# Fitting a nanobody to a DUF2442 protein

The target is a bacterial DUF2442 domain-containing protein. Its binding site is a largely hydrophobic stretch of strands, edged with charged residues and adjoining a short helix near the end of the chain.

Target sequence: MKYPRINYIEILENYKIFVIFNNGQIKIYSVSNLLNEKPFTAFRDKNLFLNAKKEQNGYGIIWNDEIDISEYEIWKNGKNIINLKNL

Starting nanobody: DVQLVESGGGLVQPGGSLRLSCAASGRTSSIAIIGWFRQAPGKAREFVVAIVITRGNSDAVSLEGRFTISRDNAKNTVYLQINSLRPEDTAVYYCASLTIDEDDDPDGPDVDPYWGQGTLVTVSS

This is the structural model for those sequences.
């Protein structure tokens, strides 16, 4: 099954990530519950967390060679906010 | 309350260009999305393009290259540039403001959409 790709990301306060998918769905994904699990313990350095980048083709969010989060994880476990195409 | 006023609609020929304006007034939040939508006669309203506005940044979210969105921060106005107009672009164009008030609300962030009244674009040969 094919999942939507990420079109846009923005880092929010409190370890949250604002994400717009290419199908218009907006989600907010929190990494707060991951902060005690490797490799995500590195996010206690806020400068590292803030340096997130969308993978060029929208297949994930990348912080470095050891830390990324897939578009699938964000799609399945992100909180639904609104879909721009259903307005 | 947020108020949105669209302007710039009118009659244009195919292949032409048009610039629509959306003037916003009222409260803003930490994340705002201003989007353009359109509704052709007898059809459902559809998403055209949006711009995401955060506390120091704004970035466009575009699905099609003929539509360009931009913002004038000093005037709190968002513009939609439509190029290479086609008869099927005939529609009422609406701007909408979505504010996402992210706080520690246990029910999650609030989304609070506001709509303008629309501006008519007619493309005819």

Numbering runs sequentially along each chain, without an antibody scheme. All structures and outcomes here are computational predictions, untested by experiment.

At the start, the binder's CDR1 and CDR2 loops lie against target Y8, E10, L12 and F18. CDR3 reaches target I81 and I82, while framework aromatics meet target L84, K85 and L87. Each step makes substitutions in the incumbent, the best design so far, and is compared with it.

## The loops along the target's strands

Q: What does I33L+E102D do in CDR1 and CDR3?

A: The score is about level, so the starting design stays. Binder L33 reaches target L84, while D102 leaves target L12 for I28 and salt bridges with target K16 and K79. These new charge pairs bring no net gain in this combination.

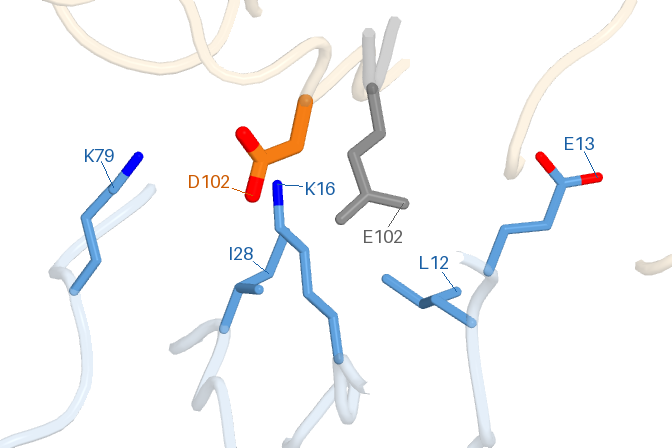
E102D is shown with the old side chain in gray, the new one in orange, and target L12, E13, K16, I28 and K79 in blue. Only one of the repeated predictions is pictured each time, with dashes for its possible hydrogen bonds; the discussion ignores those that don't recur across predictions.

Q: How does D59L fare in CDR2?

A: Predicted binding is weaker, and the substitution is dropped. Leucine still touches target Y8 and removes a negative charge near target E10, which looks attractive on paper. The contacts do not explain the loss.

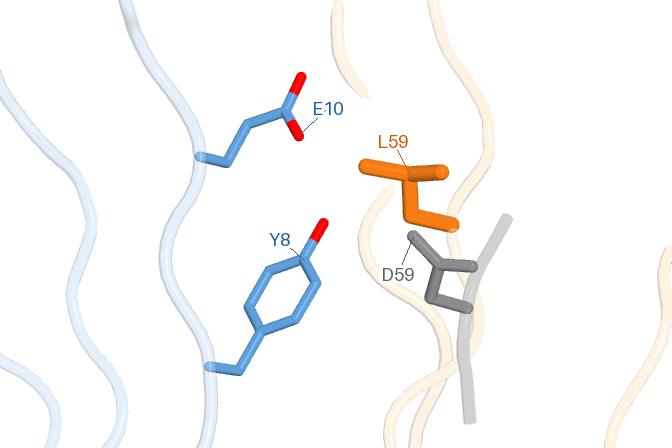
D59L is shown beside target Y8 and E10.

Q: What happens with T54I+E102Y, in CDR2 and CDR3?

A: The pair scores above the incumbent and replaces it. Binder T54 touches only target E10, whereas I54 also covers target L12 and F18, which binder I31 gives up. Y102 keeps its predecessor's contact with target L12. Elsewhere, binder N57 and D59 gain hydrogen bonds to target E10 and Y8, and binder D104 pairs with target K16. Isoleucine plausibly suits the hydrophobic patch, but neither substitution is tested alone.

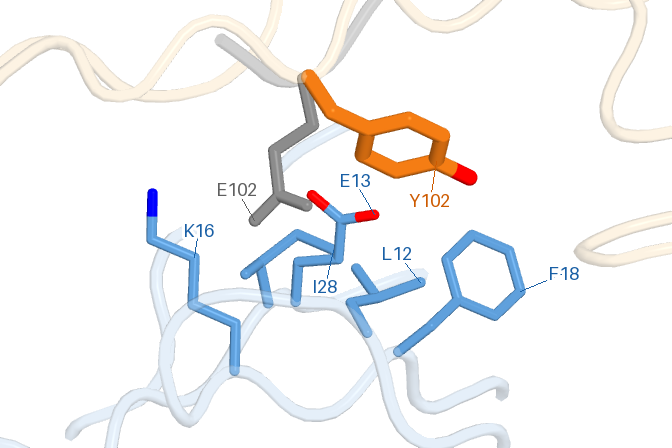
E102Y is shown with target L12, E13, K16, F18 and I28.

## CDR3 and the target's C-terminal stretch

Q: What is the effect of P109V in CDR3?

A: Little change is predicted, and proline stays. It touches target I28 and I81, while valine keeps only I81. Target K16 gains a contact with binder Y102 but loses its salt bridge to binder D104.

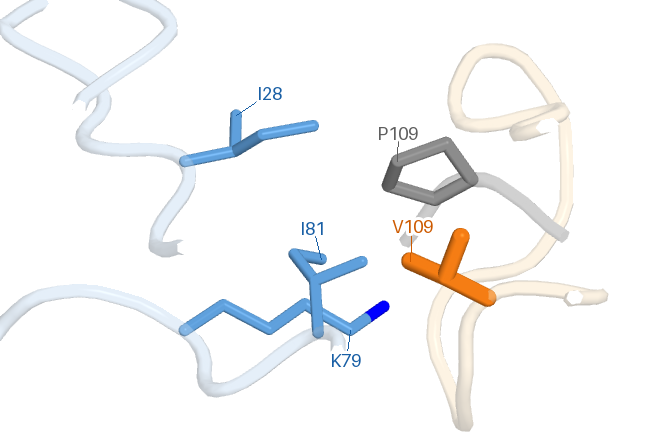
P109V is shown near target I28, K79 and I81.

Q: What about P113I, further along CDR3?

A: This substitution is expected to help and is carried forward. Proline has no lasting target contact, but isoleucine rests against target L87. Extra hydrophobic packing is a likely reason, although replacing proline also frees the backbone. The gain comes despite losses elsewhere, including the hydrogen bond from binder N57 to target E10.

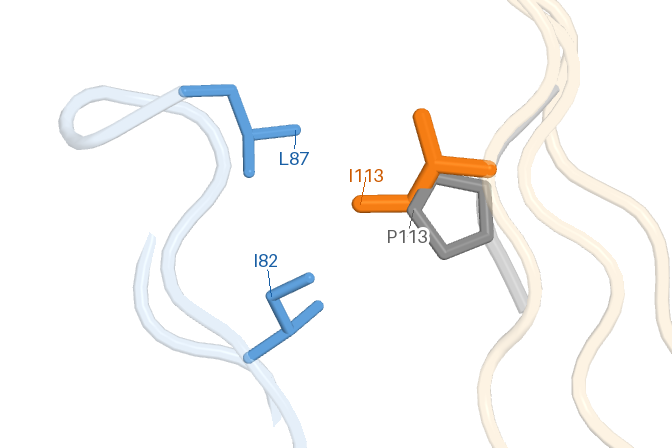
P113I is shown with target I82 and L87.

Q: How does CDR3 respond to L98Y+G108Y?

A: The design scores far below the incumbent and is discarded. Binder Y98 adds target L84 to the I82 and L87 contacts that leucine makes, while position 108 only grazes target K79 either way. The salt bridge from binder D104 to target K16 disappears. A ring may crowd position 98, but either tyrosine could be responsible.

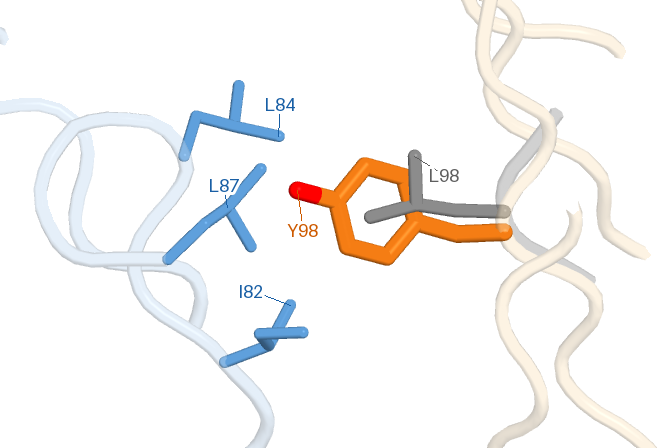
L98Y is shown among target I82, L84 and L87.

Q: What comes of L98I+D101Y in the same loop?

A: The predicted effect is positive, and both join the incumbent. Binder I98 keeps target L87 but loses I82 in this model, and position 101 has no stable target contact before or after. Binder Y102 gains a hydrogen bond to the backbone of target E13, and binder L63 meets target K85. The benefit may be indirect, through loop shape, and cannot be assigned to one substitution.

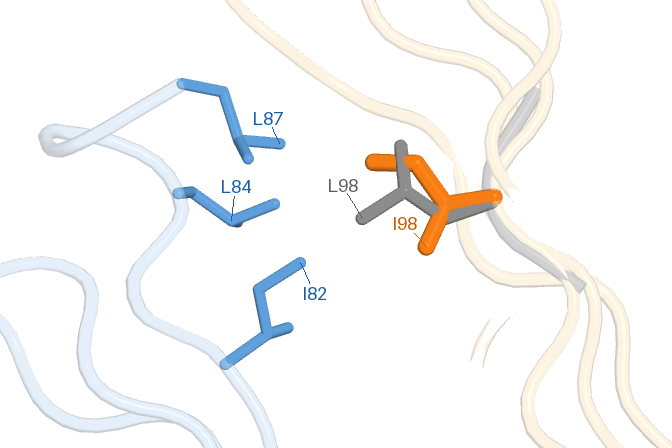
L98I is shown among target I82, L84 and L87.

Q: What does the neighboring T99L do?

A: Predicted binding is stronger, so L99 is kept. Neither residue holds a contact with the target, and binder Y102 even loses its contact with target L12 and its bond to target E13. The contacts offer no explanation, though better packing within the nanobody is possible.

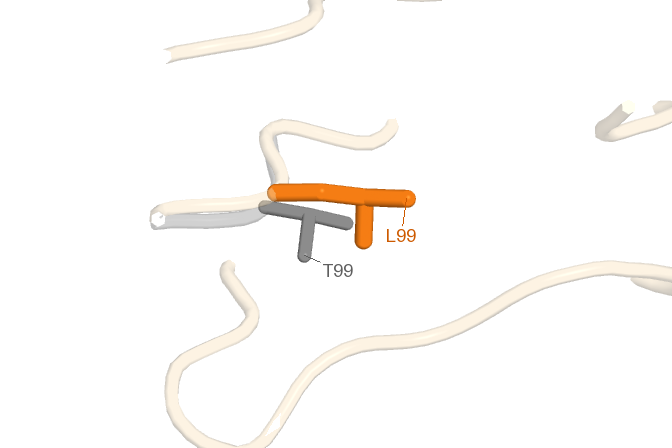
T99L is shown with no target residue close enough to draw.

## The strand face and its borders

Q: How does I31W+D59V fare in CDR1 and CDR2?

A: It is far inferior by the score and is rejected. Binder W31 keeps target L12 but trades F18 for I28, and V59 cannot make aspartate's hydrogen bond to target Y8. Binder V52 and V61 also lose target Y8, and binder I54 loses target L12, suggesting a disturbance across the face.

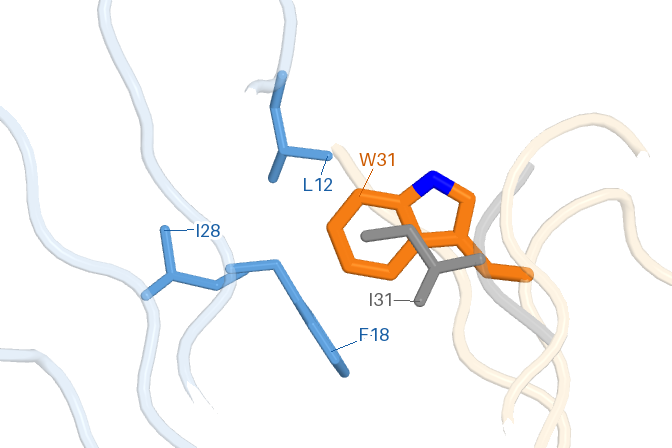
I31W is shown with target L12, F18 and I28.

Q: What follows from R55N+P109V, in CDR2 and CDR3?

A: The predicted effect is neutral, leaving the incumbent in place. Asparagine gives up arginine's hydrogen bond to the backbone of target I11, while valine matches proline's contacts with target K79 and I81.

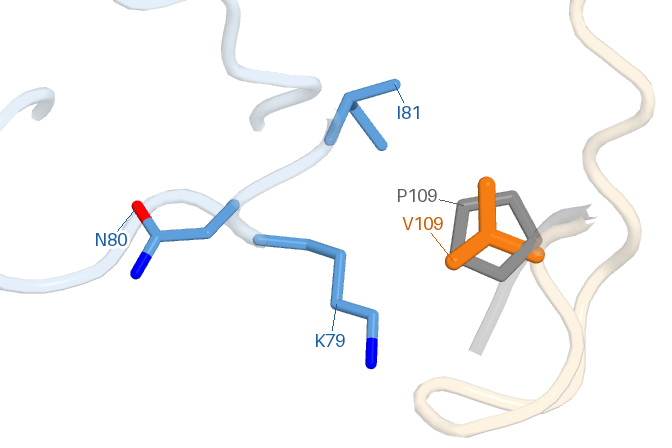
P109V is shown beside target K79, N80 and I81.

Q: And D59L+I98E, in the same two loops?

A: Predicted binding is much weaker, and neither is kept. Binder L59 gains target I20 but loses the hydrogen bond to target Y8, which again parts from binder V52 and V61. Binder I98 touches target I82 and L87 in the incumbent, whereas E98 lies against I82 and L84. A charge among these hydrophobic residues is probably costly, though D59L also hurts alone in an earlier step.

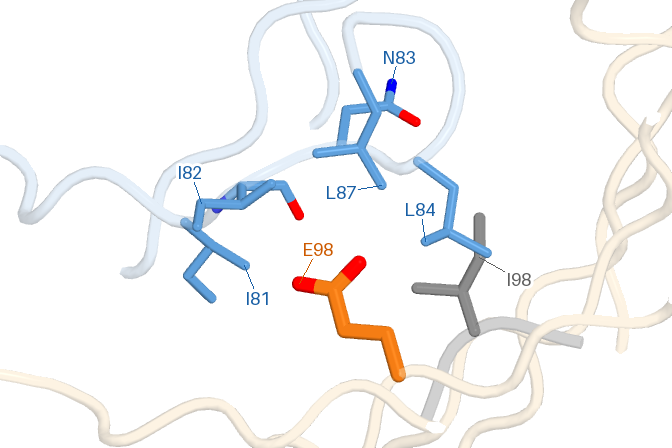
I98E is shown with target I81, I82, N83, L84 and L87.

Q: What does Y102L do in CDR3?

A: It scores about the same, and tyrosine stays. The ring touches target K16, I28 and I81, while leucine reaches only I28, so the extra reach appears dispensable.

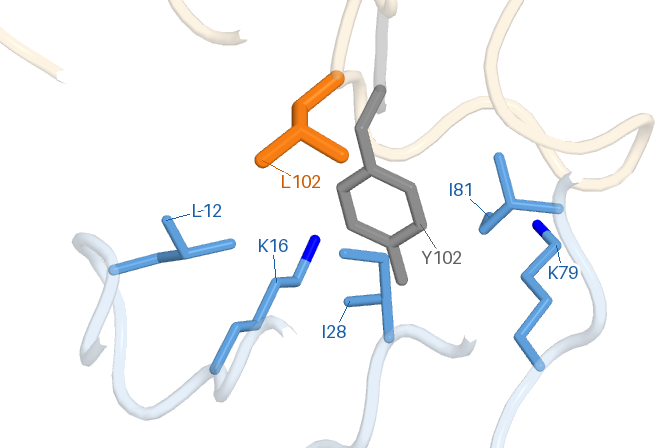
Y102L is shown with target L12, K16, I28, K79 and I81.

Q: What is the effect of I33S in CDR1?

A: It is expected to hurt and is dropped. Isoleucine only brushes target F18 and I26, and serine makes no lasting contact. Since leucine is tolerated here in an earlier pair, hydrophobic bulk may fill space or support neighboring binder residues.

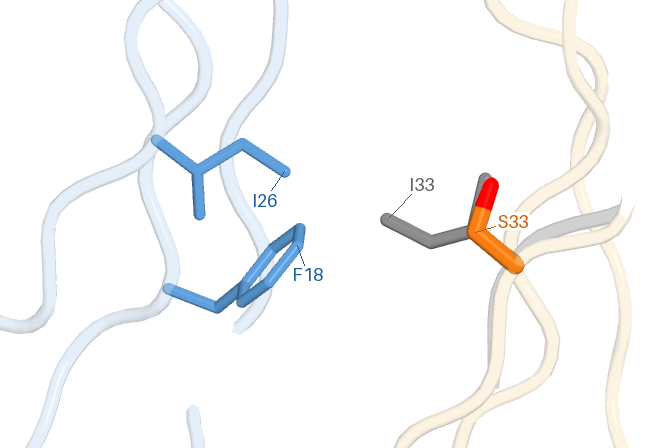
I33S is shown near target F18 and I26.

## The rim of the interface

Q: How does Y102L+G108D fare in CDR3?

A: Predicted binding is essentially unchanged, and the incumbent stands. Binder L102 again keeps only target I28. Glycine 108 skims target K79, but aspartate forms no stable contact there despite the opposite charges.

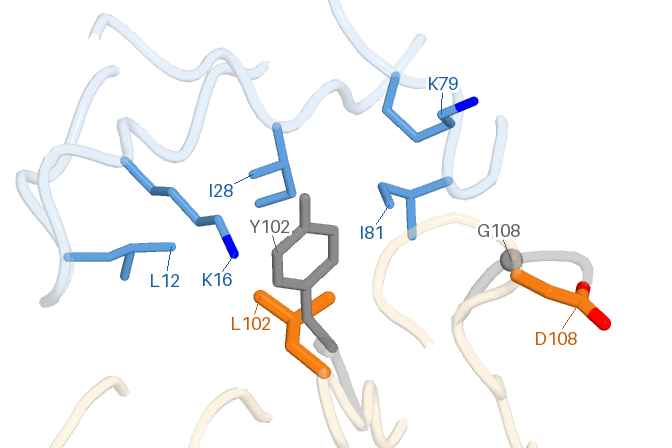
Y102L+G108D is shown with target L12, K16, I28, K79 and I81.

Q: What does P109V do alone on this incumbent?

A: The score holds steady, so valine is not adopted. Both residues touch target K79 and I81. New hydrogen bonds, from binder Y102 to the backbone of target E13 and from binder D104 to target N14, bring no evident advantage.

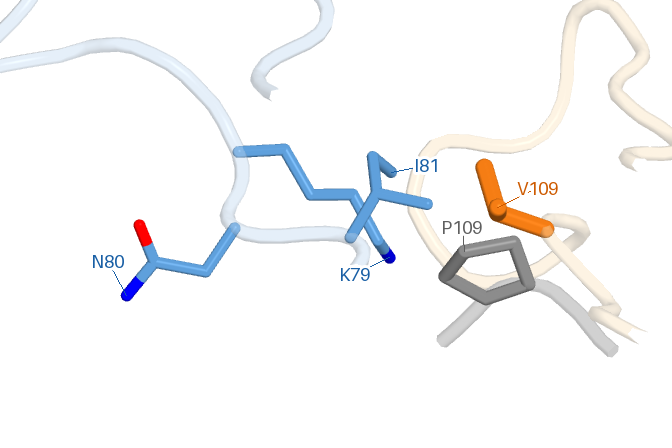
P109V is shown with target K79, N80 and I81.

Q: And R55N alone, in CDR2?

A: No real difference is predicted, and arginine remains. The hydrogen bond to the backbone of target I11 is lost again, which suggests that it contributes little.

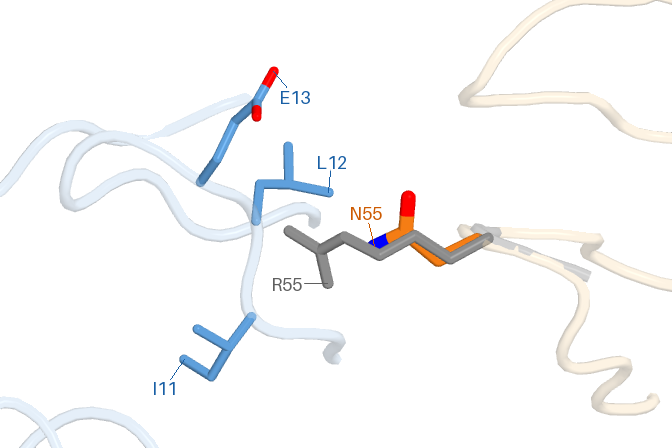
R55N is shown near target I11, L12 and E13.

Q: What happens with D105E in CDR3?

A: It scores level with the incumbent and is not kept. Both residues use their backbone to hydrogen-bond with target K79, so side-chain length probably matters little.

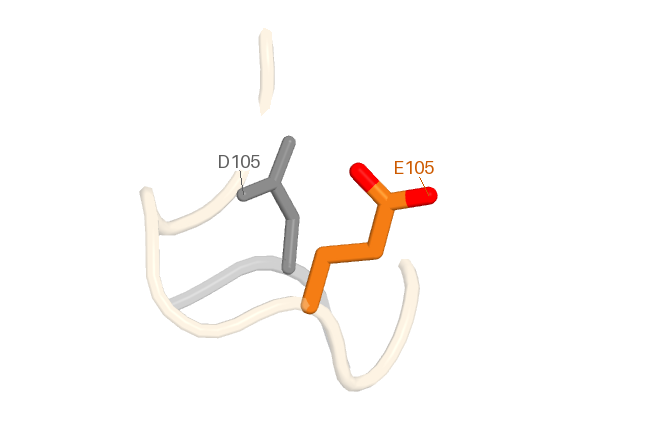
D105E is shown with no target residue near enough to draw.

## Around target Y8 and F18

Q: How does CDR2 respond to V52W+D59E?

A: The predicted effect is negative, so the pair is set aside. Binder W52 keeps target Y8 but swaps F18 for I20, and E59 retains the charge without the hydrogen bond to target Y8. Binder V61 loses target Y8 and I20, and binder I54 loses target L12. Either larger side chain may be displacing its neighbors.

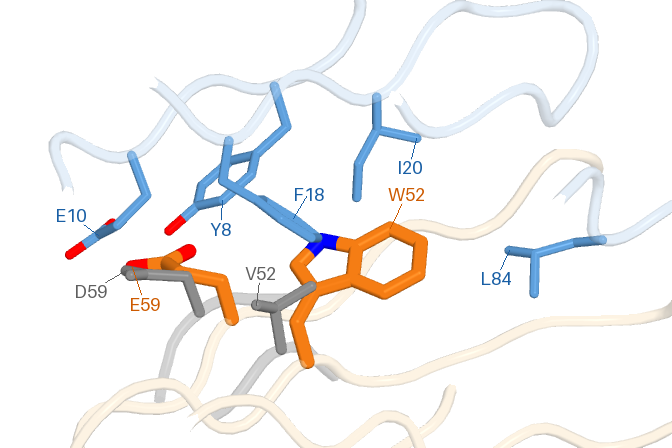
V52W+D59E is shown with target Y8, E10, F18, I20 and L84.

Q: What comes of I31V+Y102L, in CDR1 and CDR3?

A: The score barely moves, and the incumbent stays. Binder V31 preserves isoleucine's contacts with target L12 and F18. L102 settles on target L12 in place of K16, I28 and I81, another sign of a tolerant position.

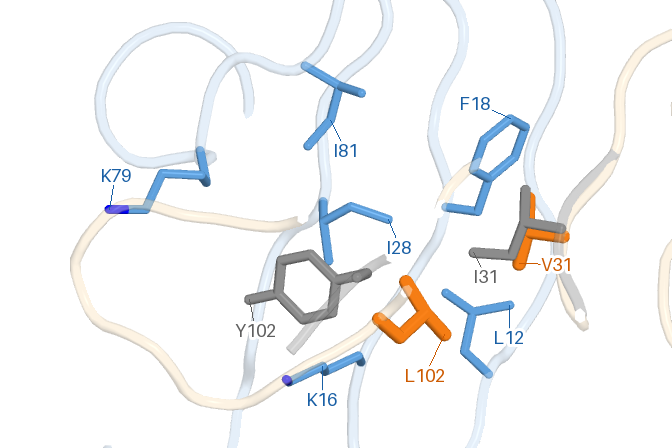
I31V+Y102L is shown with target L12, K16, F18, I28, K79 and I81.

## The whole interface

The best design carries T54I+L98I+T99L+D101Y+E102Y+P113I. It scores far above the start, and its interface is predicted with confidence.

Final nanobody: DVQLVESGGGLVQPGGSLRLSCAASGRTSSIAIIGWFRQAPGKAREFVVAIVIIRGNSDAVSLEGRFTISRDNAKNTVYLQINSLRPEDTAVYYCASILIYYDDDPDGPDVDIYWGQGTLVTVSS

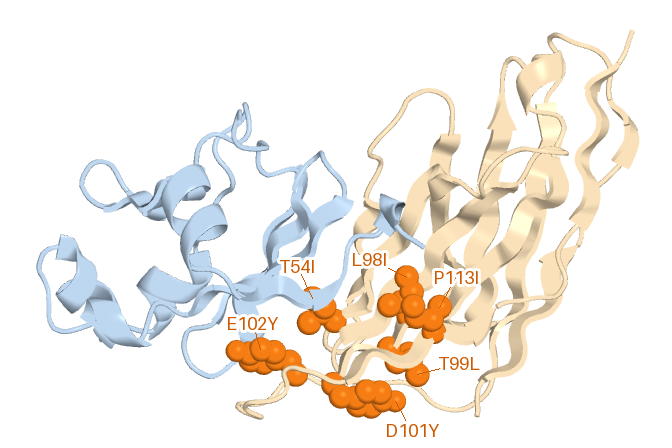
The final complex is shown with the target in pale blue, the binder in pale orange, and side chains that differ from the start as orange spheres.

The predictions favor medium-sized hydrophobic side chains on two patches of this target. On the strands, binder I31, V52, I54 and V61 cover target Y8, L12, F18 and I20, with a hydrophobic residue preferred nearby at binder position 33. At the C-terminal end, binder I98, V111 and I113 join framework F37, F47 and W115 around target I82, L84 and L87. Between the patches, binder I100 and P109 meet target I81.

They also favor aspartate at binder position 59, which hydrogen-bonds to target Y8 in the final model. Every design that replaces it scores lower, despite its closeness to target E10. Leucine is favored at binder position 99 even without a steady target contact, while binder positions 55, 102, 105 and 109 tolerate the alternatives tried.

The clearest things to avoid in the binder are leucine at 59 and serine at 33. Large aromatics at 31, 52 or 98 and a charge at 98 also look unfavorable, although that evidence comes only from paired substitutions.